Fitting a minibinder to a strand and loop of Gp138

This site asks a binder to combine different kinds of chemistry. An exposed strand offers backbone hydrogen bonds amid nonpolar side chains, while the neighbouring loop mixes aromatic rings with acidic groups. The target is a Gp138 N-terminal domain-containing phage protein from Lactobacillaceae, and the binder has 84 residues. All structures and binding outcomes here are computed predictions, and none comes from an assay.

Target sequence: MIKSRDYINEFFDVFRDDVMSDIHGSIRCKIVKVNADKTYDVQPLALFSDGTKRPQLLSLQASFIPIKIKYHDDIGDSHSFEPFYAEMIINYQVGDVVVVVFEDRDTTNAKGDSVYKIDSERMHDANDGVIVGKIDIK

Starting binder: SHLSLREIKMAAREKLEKALKKRKGKFVVLMNDGTSIVAEVDGKDVDIYFAPNPSEDAIEVILFLAELSHRYDPNLRIRLIINQ

The predicted pose of the binder on its target:
Amino acid sequence: MIKSRDYINEFFDVFRDDVMSDIHGSIRCKIVKVNADKTYDVQPLALFSDGTKRPQLLSLQASFIPIKIKYHDDIGDSHSFEPFYAEMIINYQVGDVVVVVFEDRDTTNAKGDSVYKIDSERMHDANDGVIVGKIDIK
Amino acid sequence: SHLSLREIKMAAREKLEKALKKRKGKFVVLMNDGTSIVAEVDGKDVDIYFAPNPSEDAIEVILFLAELSHRYDPNLRIRLIINQ
Repeated sequence: MIKSRDYINEFFDVFRDDVMSDIHGSIRCKIVKVNADKTYDVQPLALFSDGTKRPQLLSLQASFIPIKIKYHDDIGDSHSFEPFYAEMIINYQVGDVVVVVFEDRDTTNAKGDSVYKIDSERMHDANDGVIVGKIDIK
Repeated sequence: SHLSLREIKMAAREKLEKALKKRKGKFVVLMNDGTSIVAEVDGKDVDIYFAPNPSEDAIEVILFLAELSHRYDPNLRIRLIINQ
């Protein structure tokens, strides 16, 4: 429960900003460059309302999918069948259409009072984008 | 004139063990259907690259290489990388 009148007003301001930050939480982009460090430069496909292109997002990382492998082999001597952890990654290429998600940046101080107070008003920072998957465009 | 899946796995194991001992190496496993699996060891990273929709035999080889790497050193970072 919110504890005071001043914190209630501040909470609504912060909450509104956080919701507005999430309104454009994901966008479709085209991969325009694969960088040597396995980051990607992307071109957002949605135009601004005035018909101009959005600026490219540079050096974005792609997410990975953690997977748990249980494998038995008749020649490798998989002992006790103990499962182990690996990562699954997609190597995107130029021309792929991907979804980019912008991370919620309020996690820094989310537990000031059990609800939260954030220490920054920056929202939808282009550097906070992460590629989460490819879309099959027909 | 195909190699058996067992023969493919035995050849791949030899190459992987060599790369793991050196903590560096890259090799290709050719599958009978003409597709390739590429394994690369670099320090603590073991990267296994393959095309989308691998065959059952390719999946077997991929998992085999991953398990051998983990068994060699459980602290290795094993990454299965799909080349689109």

At the start, the binder's fourth strand pairs with the target through backbone hydrogen bonds from binder Ile78, Leu80 and Ile82 to target Glu87, Ile89 and Asn91. The binder's second helix lies across target Ile69, Tyr71 and Phe84, and its first helix reaches target Asp73, Asp74 and Ile75. Mutations always refer to the binder, and each mutant is built from, and compared with, the best design so far.

Would you expect A66F/L80V/I82V to destabilise the complex? Yes, severe destabilisation is predicted. Binder Ala66 in the second helix touched target Phe84, while Leu80 and Ile82 in the pairing strand met target Ile67 and Met88, respectively. The mutant cannot be placed reliably on the target. Crowding in the helix or lost bulk along the strand could be responsible, but the three mutations cannot be separated.

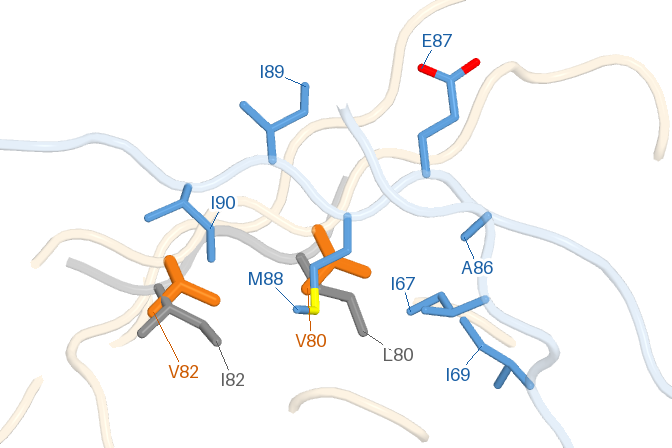
L80V and I82V near target Ile67, Met88 and Ile89, with old side chains in gray, new ones in orange and target residues in blue. Dashes in these pictures mark polar contacts in a single prediction; a bond that most other predictions lack is treated as absent in the text.

Is R79E an upgrade? No, it is a predicted downgrade. Arg79, on the binder's pairing strand, lay against target Glu87 and Ile89. Glutamate keeps the Ile89 contact but brings a negative charge next to Glu87, and repulsion is a plausible cause of the loss.

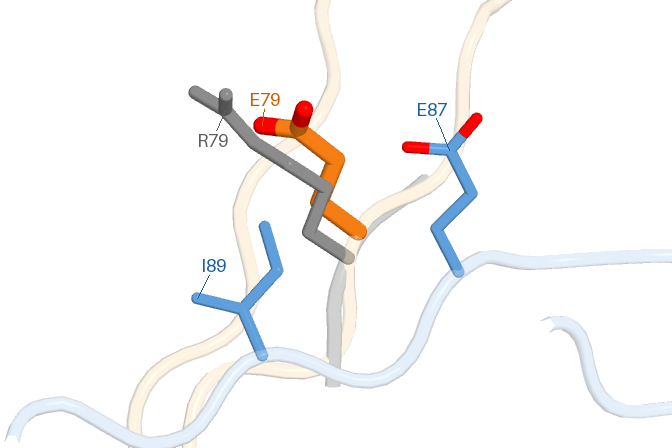
R79E beside target Glu87 and Ile89.

Were the binder to carry R6N/L63K/I78D, how would it fare? Likely far worse than the starting design. Binder Arg6 touched target Ile75, Leu63 covered target Ile69 and Tyr71, and Ile78 met target Phe84 and Ala86. No dependable binding arrangement emerges. Two of the mutations put charges against nonpolar surfaces, which is probably costly, though neither is tested alone.

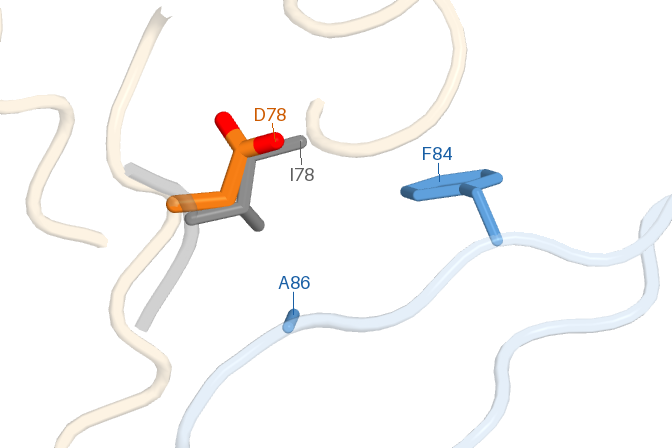
I78D beside target Phe84 and Ala86.

Should N83Y destabilise the complex? Yes, it likely does. Asn83, just past the binder's pairing strand, hydrogen-bonded to target Asn91. Tyrosine only grazes that residue, and binder Gln84 also loses its backbone bond to it. A small amide seems better suited to securing this end of the strand.

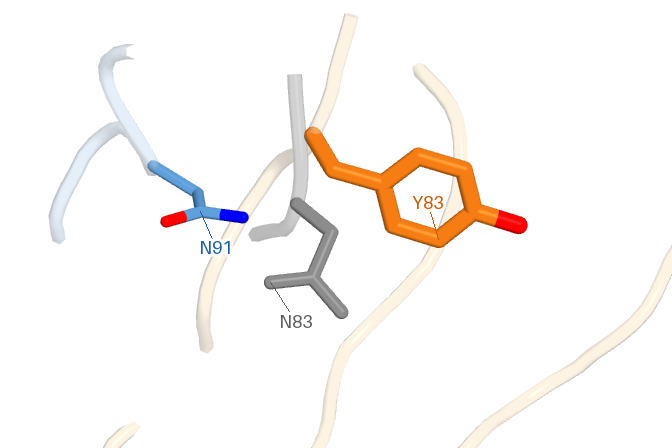
N83Y beside target Asn91.

Does I78M count as an upgrade? No, the prediction is more of a sidegrade. Methionine keeps the binder's backbone bond to target Glu87 and its contact with Ala86, but gives up Phe84. Elsewhere, binder Arg71 gains a salt bridge to target Asp73. The position appears to accept either nonpolar side chain, and the starting design stays in place.

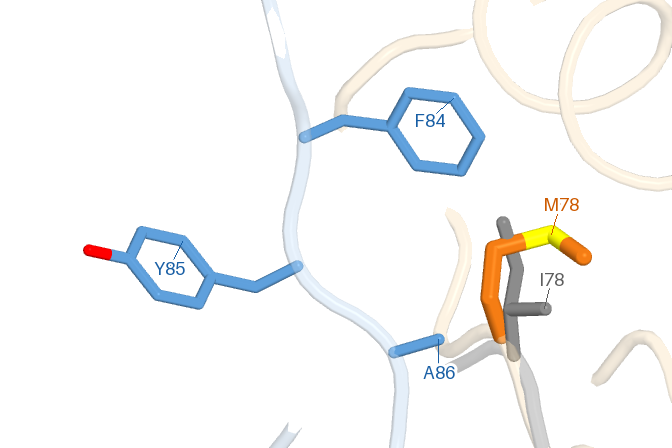
I78M near target Phe84, Tyr85 and Ala86.

How would a binder carrying F64A/E67A/R71K fare? Likely better than the starting design. All three mutations lie in the second helix. Ala64 still touches target Tyr71 and Ile75, losing only the contact that phenylalanine made with Asp73. Ala67 keeps glutamate's partners, target Tyr71 and Phe84, and adds Phe81. Where arginine leaned on and hydrogen-bonded to target His79, Lys71 bonds to its backbone and rests against target Phe81.

Binder Met10 now reaches target Gly76, and binder Arg13 and Leu68 reach Ile75, although Arg6 loses Ile75 and Leu80 loses target Ile67. Smaller side chains and one less negative charge may let the target's loop settle against the helices. The credit belongs to the set, which is carried forward as the best design so far.

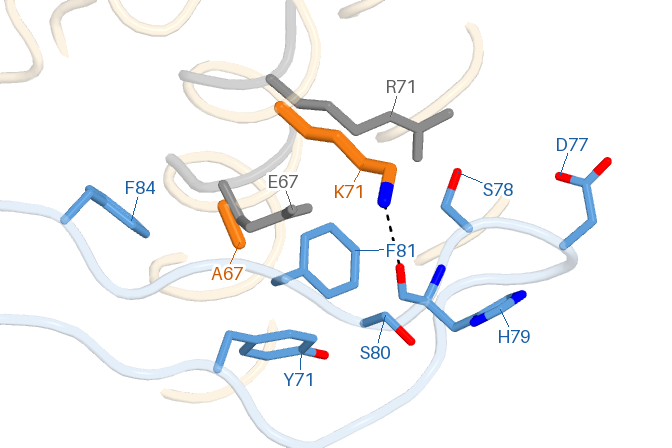
E67A and R71K among target Tyr71, His79, Phe81 and Phe84.

Would you expect R13N/R79Y/I81N to destabilise the complex? No, stability likely stays about the same. In the binder's first helix, Asn13 gives up arginine's salt bridge to target Asp77 and its hold on Ile75. On the strand, Tyr79 still covers target Glu87 and Ile89, without arginine's positive charge near target Lys38. Asn81 trades isoleucine's simple contact with target Asn91 for a hydrogen bond and also touches Ile89. Gains and losses may cancel, and the mutations are not kept.

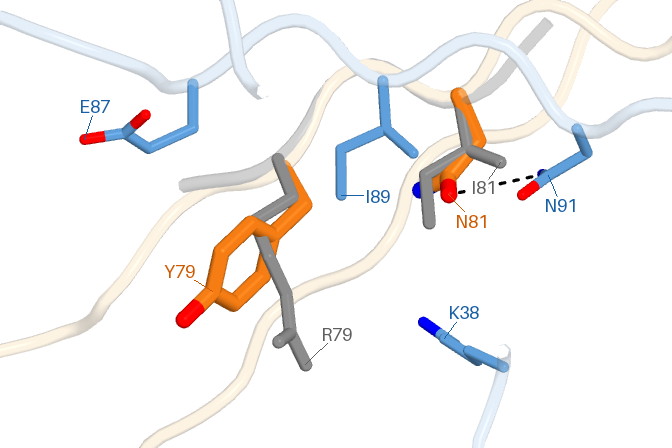
R79Y and I81N near target Lys38, Glu87, Ile89 and Asn91.

Is A67I an upgrade? No, it is predicted to be a large downgrade. Binder Ala67 sat among target Tyr71, Phe81 and Phe84. Isoleucine keeps both phenylalanines but exchanges Tyr71 for Ile69, and binder Lys9 loses its bonds to target Tyr71 and Asp73. Although nonpolar, isoleucine branches close to the backbone and may wedge the helix away from the loop.

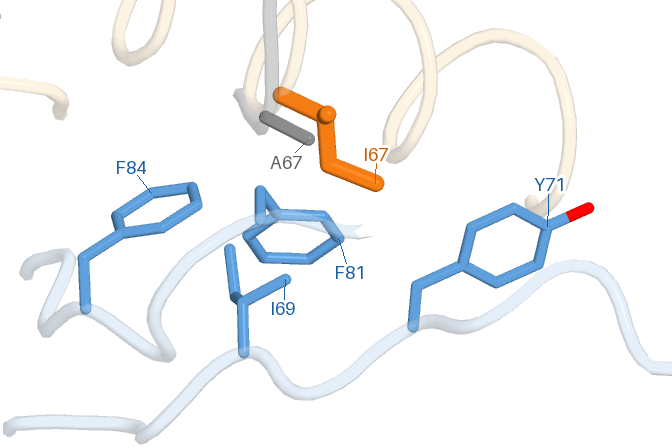
A67I among target Ile69, Tyr71, Phe81 and Phe84.

Were the binder to carry Y49W/A66V/H70W, how would it compare? Likely far worse than the best design so far. Tyr49, in the binder's third strand, only brushed target Lys38 and Asn91, while Ala66 and His70 both touched target Phe84. The mutant has no trustworthy placement. Enlarging both neighbours of Phe84 may overcrowd it, but Y49W could also contribute.

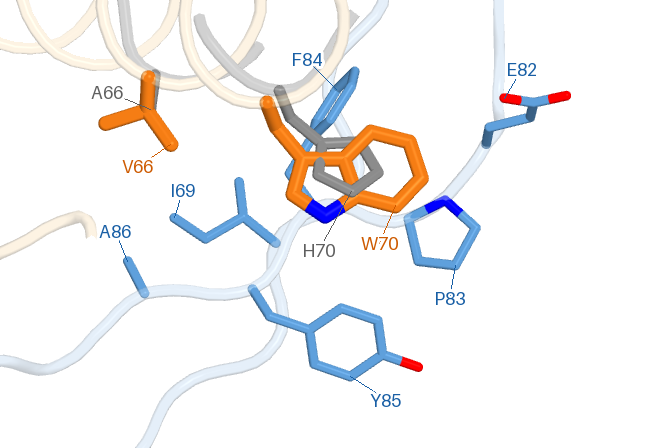
H70W and A66V near target Ile69, Pro83 and Phe84.

Would M10F/R13L/I82A destabilise the complex? Yes, that is the prediction. Binder Met10 touched target Ile75 and Gly76, and Arg13 held Ile75 and Asp77, but neither replacement keeps a lasting contact. Ala82 preserves the binder's backbone bonds to target Ile89 and Asn91 while losing Met88. Contact thins in two regions at once, so either could explain the decline.

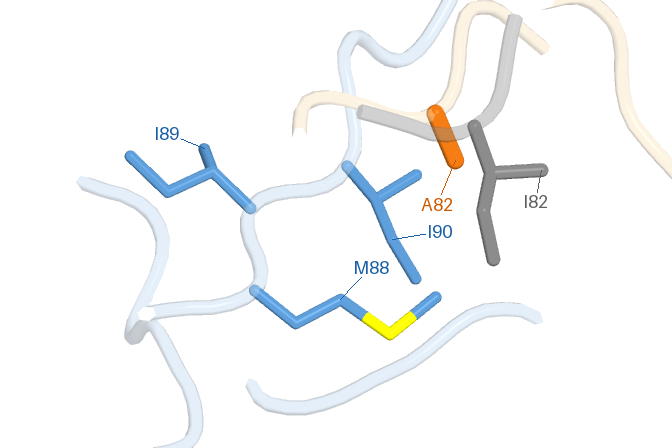
I82A near target Met88, Ile89 and Ile90.

Is A64E/A66F/A67S an upgrade? No, a steep downgrade is predicted. These three binder alanines faced target Tyr71, Ile75, Phe81 and Phe84, and without them no credible binding position is found. An acid near the acidic loop, a large ring against Phe84 and a hydroxyl among aromatic rings are all plausible liabilities.

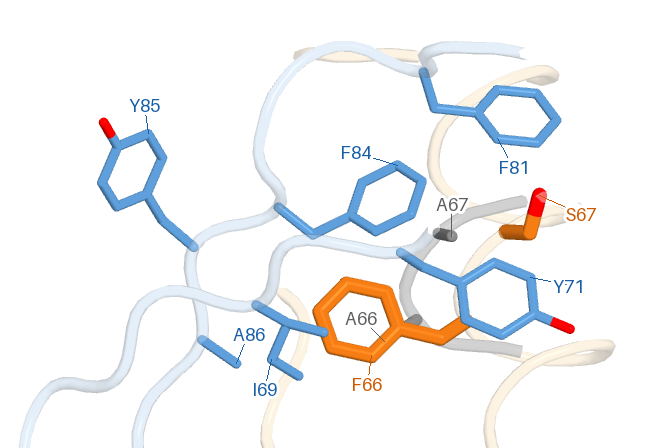
A66F and A67S near target Tyr71, Phe81 and Phe84.

How would the binder fare with A67V? Likely worse than the best design so far. Valine touches target Tyr71 and Phe84 but loses Phe81, and binder Arg13 loses its bonds to target Ile75 and Asp77. The penalty is smaller than with isoleucine, which fits the idea that branched bulk here disturbs the seating of the loop.

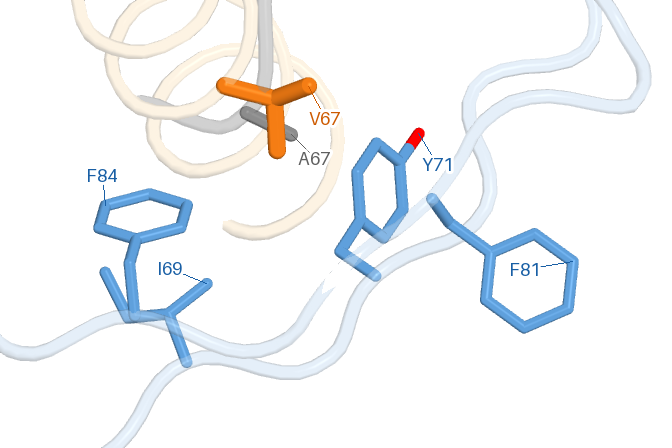
A67V among target Ile69, Tyr71, Phe81 and Phe84.

Would you expect L63V/A67W/I78K to destabilise the complex? Yes, and likely by a large margin. The mutations shorten the binder's contact with target Ile69 and Tyr71, put tryptophan in the aromatic cluster, and place a charge by target Phe84 and Ala86. The resulting arrangement is too uncertain to interpret, so crowding and buried charge remain possible explanations only.

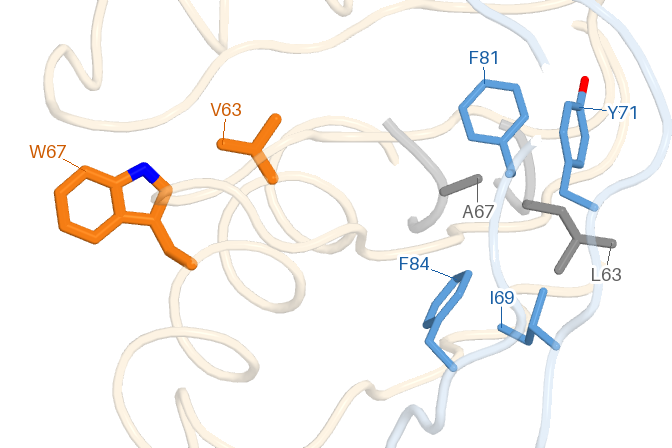
A67W and L63V near target Ile69, Tyr71, Phe81 and Phe84, with the mutant laid onto the earlier design's pose.

Is L63N/A64S/L68A an upgrade? No, it is expected to be a downgrade. In the binder's second helix, Asn63 and Ser64 keep target Tyr71 but lose Ile69 and Ile75, respectively. Ala68 only skims target Phe81, whereas leucine met both it and Ile75. Binder Lys9 and Arg13 gain salt bridges to target Asp74 and Asp73, yet these apparently cannot replace the lost nonpolar contact.

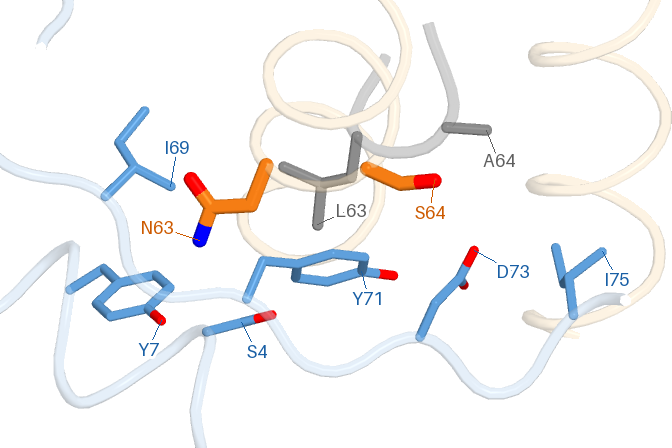
L63N and A64S near target Ile69, Tyr71, Asp73 and Ile75.

Were the binder to carry E56P, how would it fare? Likely on par with the best design so far. Position 56 belongs to the binder's second helix, and neither glutamate nor proline makes a persistent contact with the target. Proline can disrupt a helix but seems tolerated here. It is not adopted.

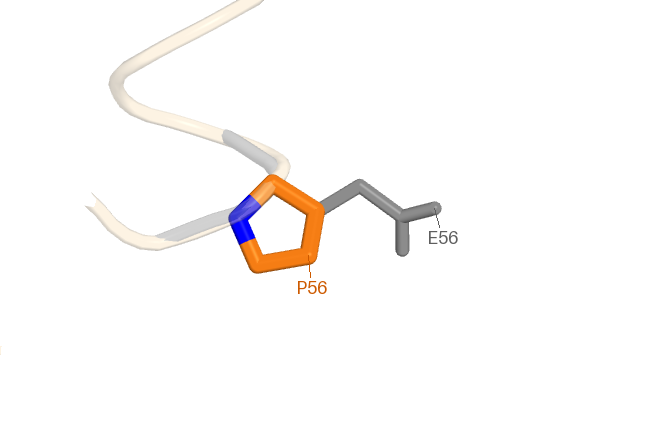
E56P, with no target residue close enough to be drawn.

Should L80I destabilise the complex? No, stability is likely about unchanged. Isoleucine retains the binder's backbone bonds to target Glu87 and Ile89 and adds a contact with Ala86. It suits a strand and has the same size as leucine, which may explain the small effect. Leucine stays.

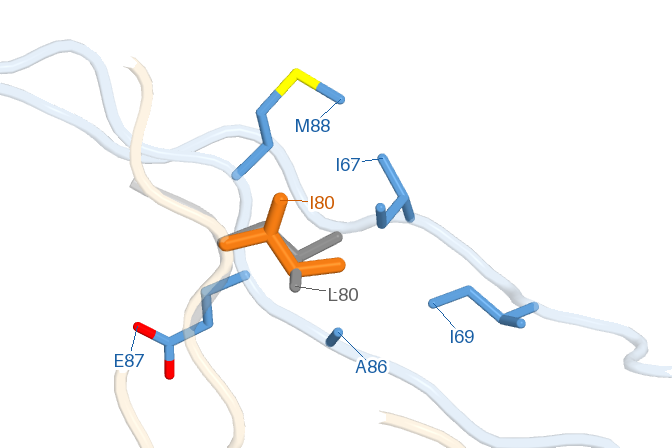
L80I near target Ile67, Ala86, Glu87 and Met88.

Is I81F an upgrade? Yes, a predicted upgrade. Ile81, on the binder's pairing strand, touched only target Asn91, whereas phenylalanine spans Lys38, Ile89 and Asn91. Binder Leu80 also gains contacts with target Ala86 and Met88, and binder Tyr49 with Asn91. The broad ring probably covers this surface more fully, including the hydrocarbon part of the lysine. I81F joins F64A/E67A/R71K in the best design so far.

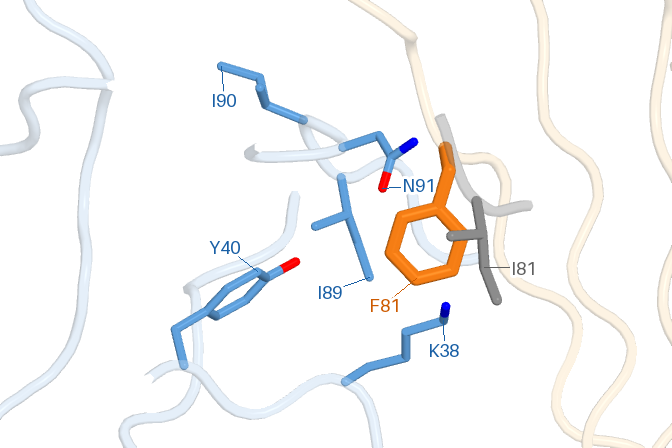
I81F near target Lys38, Tyr40, Ile89 and Asn91.

How would a binder carrying R79S compare? Likely worse than the best design so far. Binder Arg79 stretched across target Glu87 and Ile89, while serine scarcely reaches Glu87. Since tyrosine covered both residues in a mutant that held level, and glutamate was unfavorable, the position seems to need reach without negative charge.

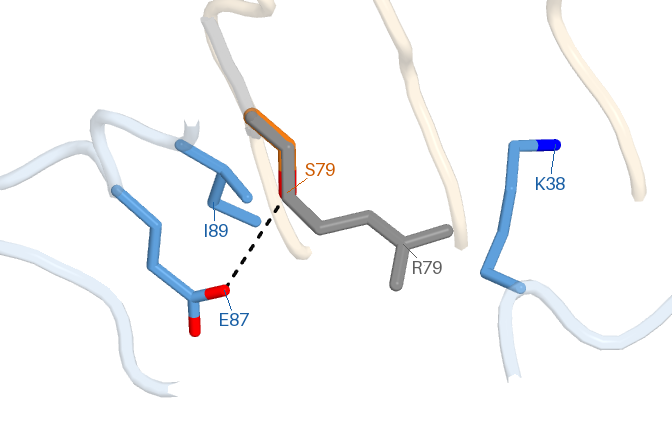
R79S near target Lys38, Glu87 and Ile89.

Would you expect R13K/A64G/A67G to destabilise the complex? Yes, it is likely destabilised. Binder Lys13 only brushes target Asp77, losing arginine's salt bridge and its hold on Ile75. The glycines hardly touch the target rings that the alanines met, and binder Glu60 loses its hydrogen bond to target Tyr71. Removing the methyl groups may leave gaps and loosen the helix, though R13K could share the cost.

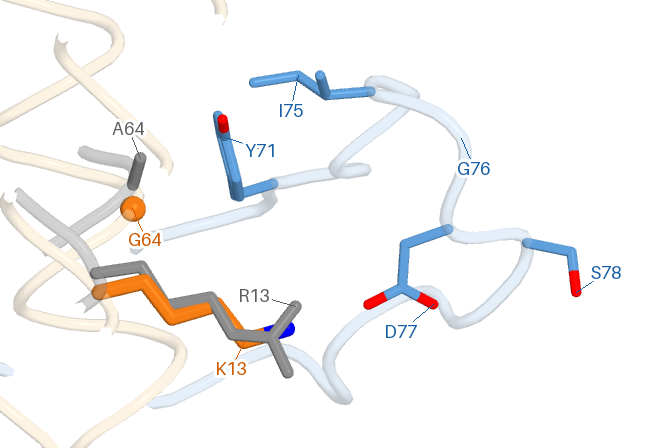
R13K and A64G near target Tyr71, Ile75, Gly76 and Asp77.

The best design overall carries F64A/E67A/R71K/I81F. It has a confidently modelled interface and is predicted to bind far better than the starting design.

Final binder: SHLSLREIKMAAREKLEKALKKRKGKFVVLMNDGTSIVAEVDGKDVDIYFAPNPSEDAIEVILALAALSHKYDPNLRIRLFINQ

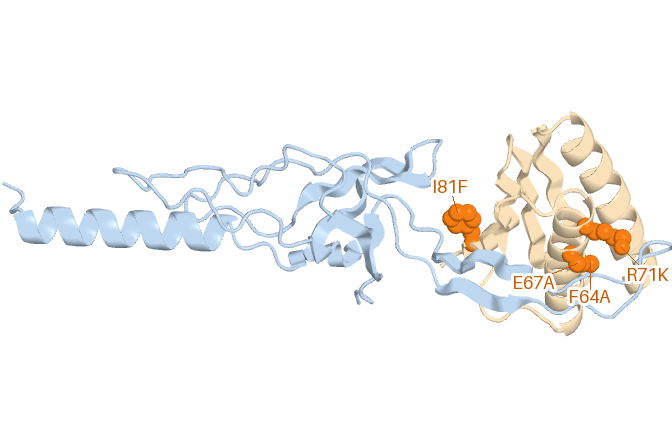
The whole final complex, with the target in pale blue, the binder in pale orange and side chains that differ from the start as orange spheres.

For this target, the predictions favor a paired strand alongside a close-fitting helix. On the binder's strand, positions 78, 80 and 82 supply backbone bonds and nonpolar side chains, with some latitude at 78 and 80. Position 79 prefers a long, non-acidic side chain over target Glu87 and Ile89. Position 81 does best with phenylalanine across target Lys38, Ile89 and Asn91, and asparagine at binder position 83 secures the strand's end.

On the binder's second helix, the favored combination has alanines at 64, 66 and 67, leucines at 63 and 68, and Lys71 reaching the backbone of the target's loop. Binder Met10 and Arg13 add contacts around target Ile75, although the arginine appears replaceable when other changes accompany it. The clearest things to avoid are branched side chains at binder position 67, glutamate or serine at 79, and tyrosine at 83. Combined mutations also argue, less directly, against crowding target Phe84, putting charges against the nonpolar patch, or trimming the helix's alanines to glycine.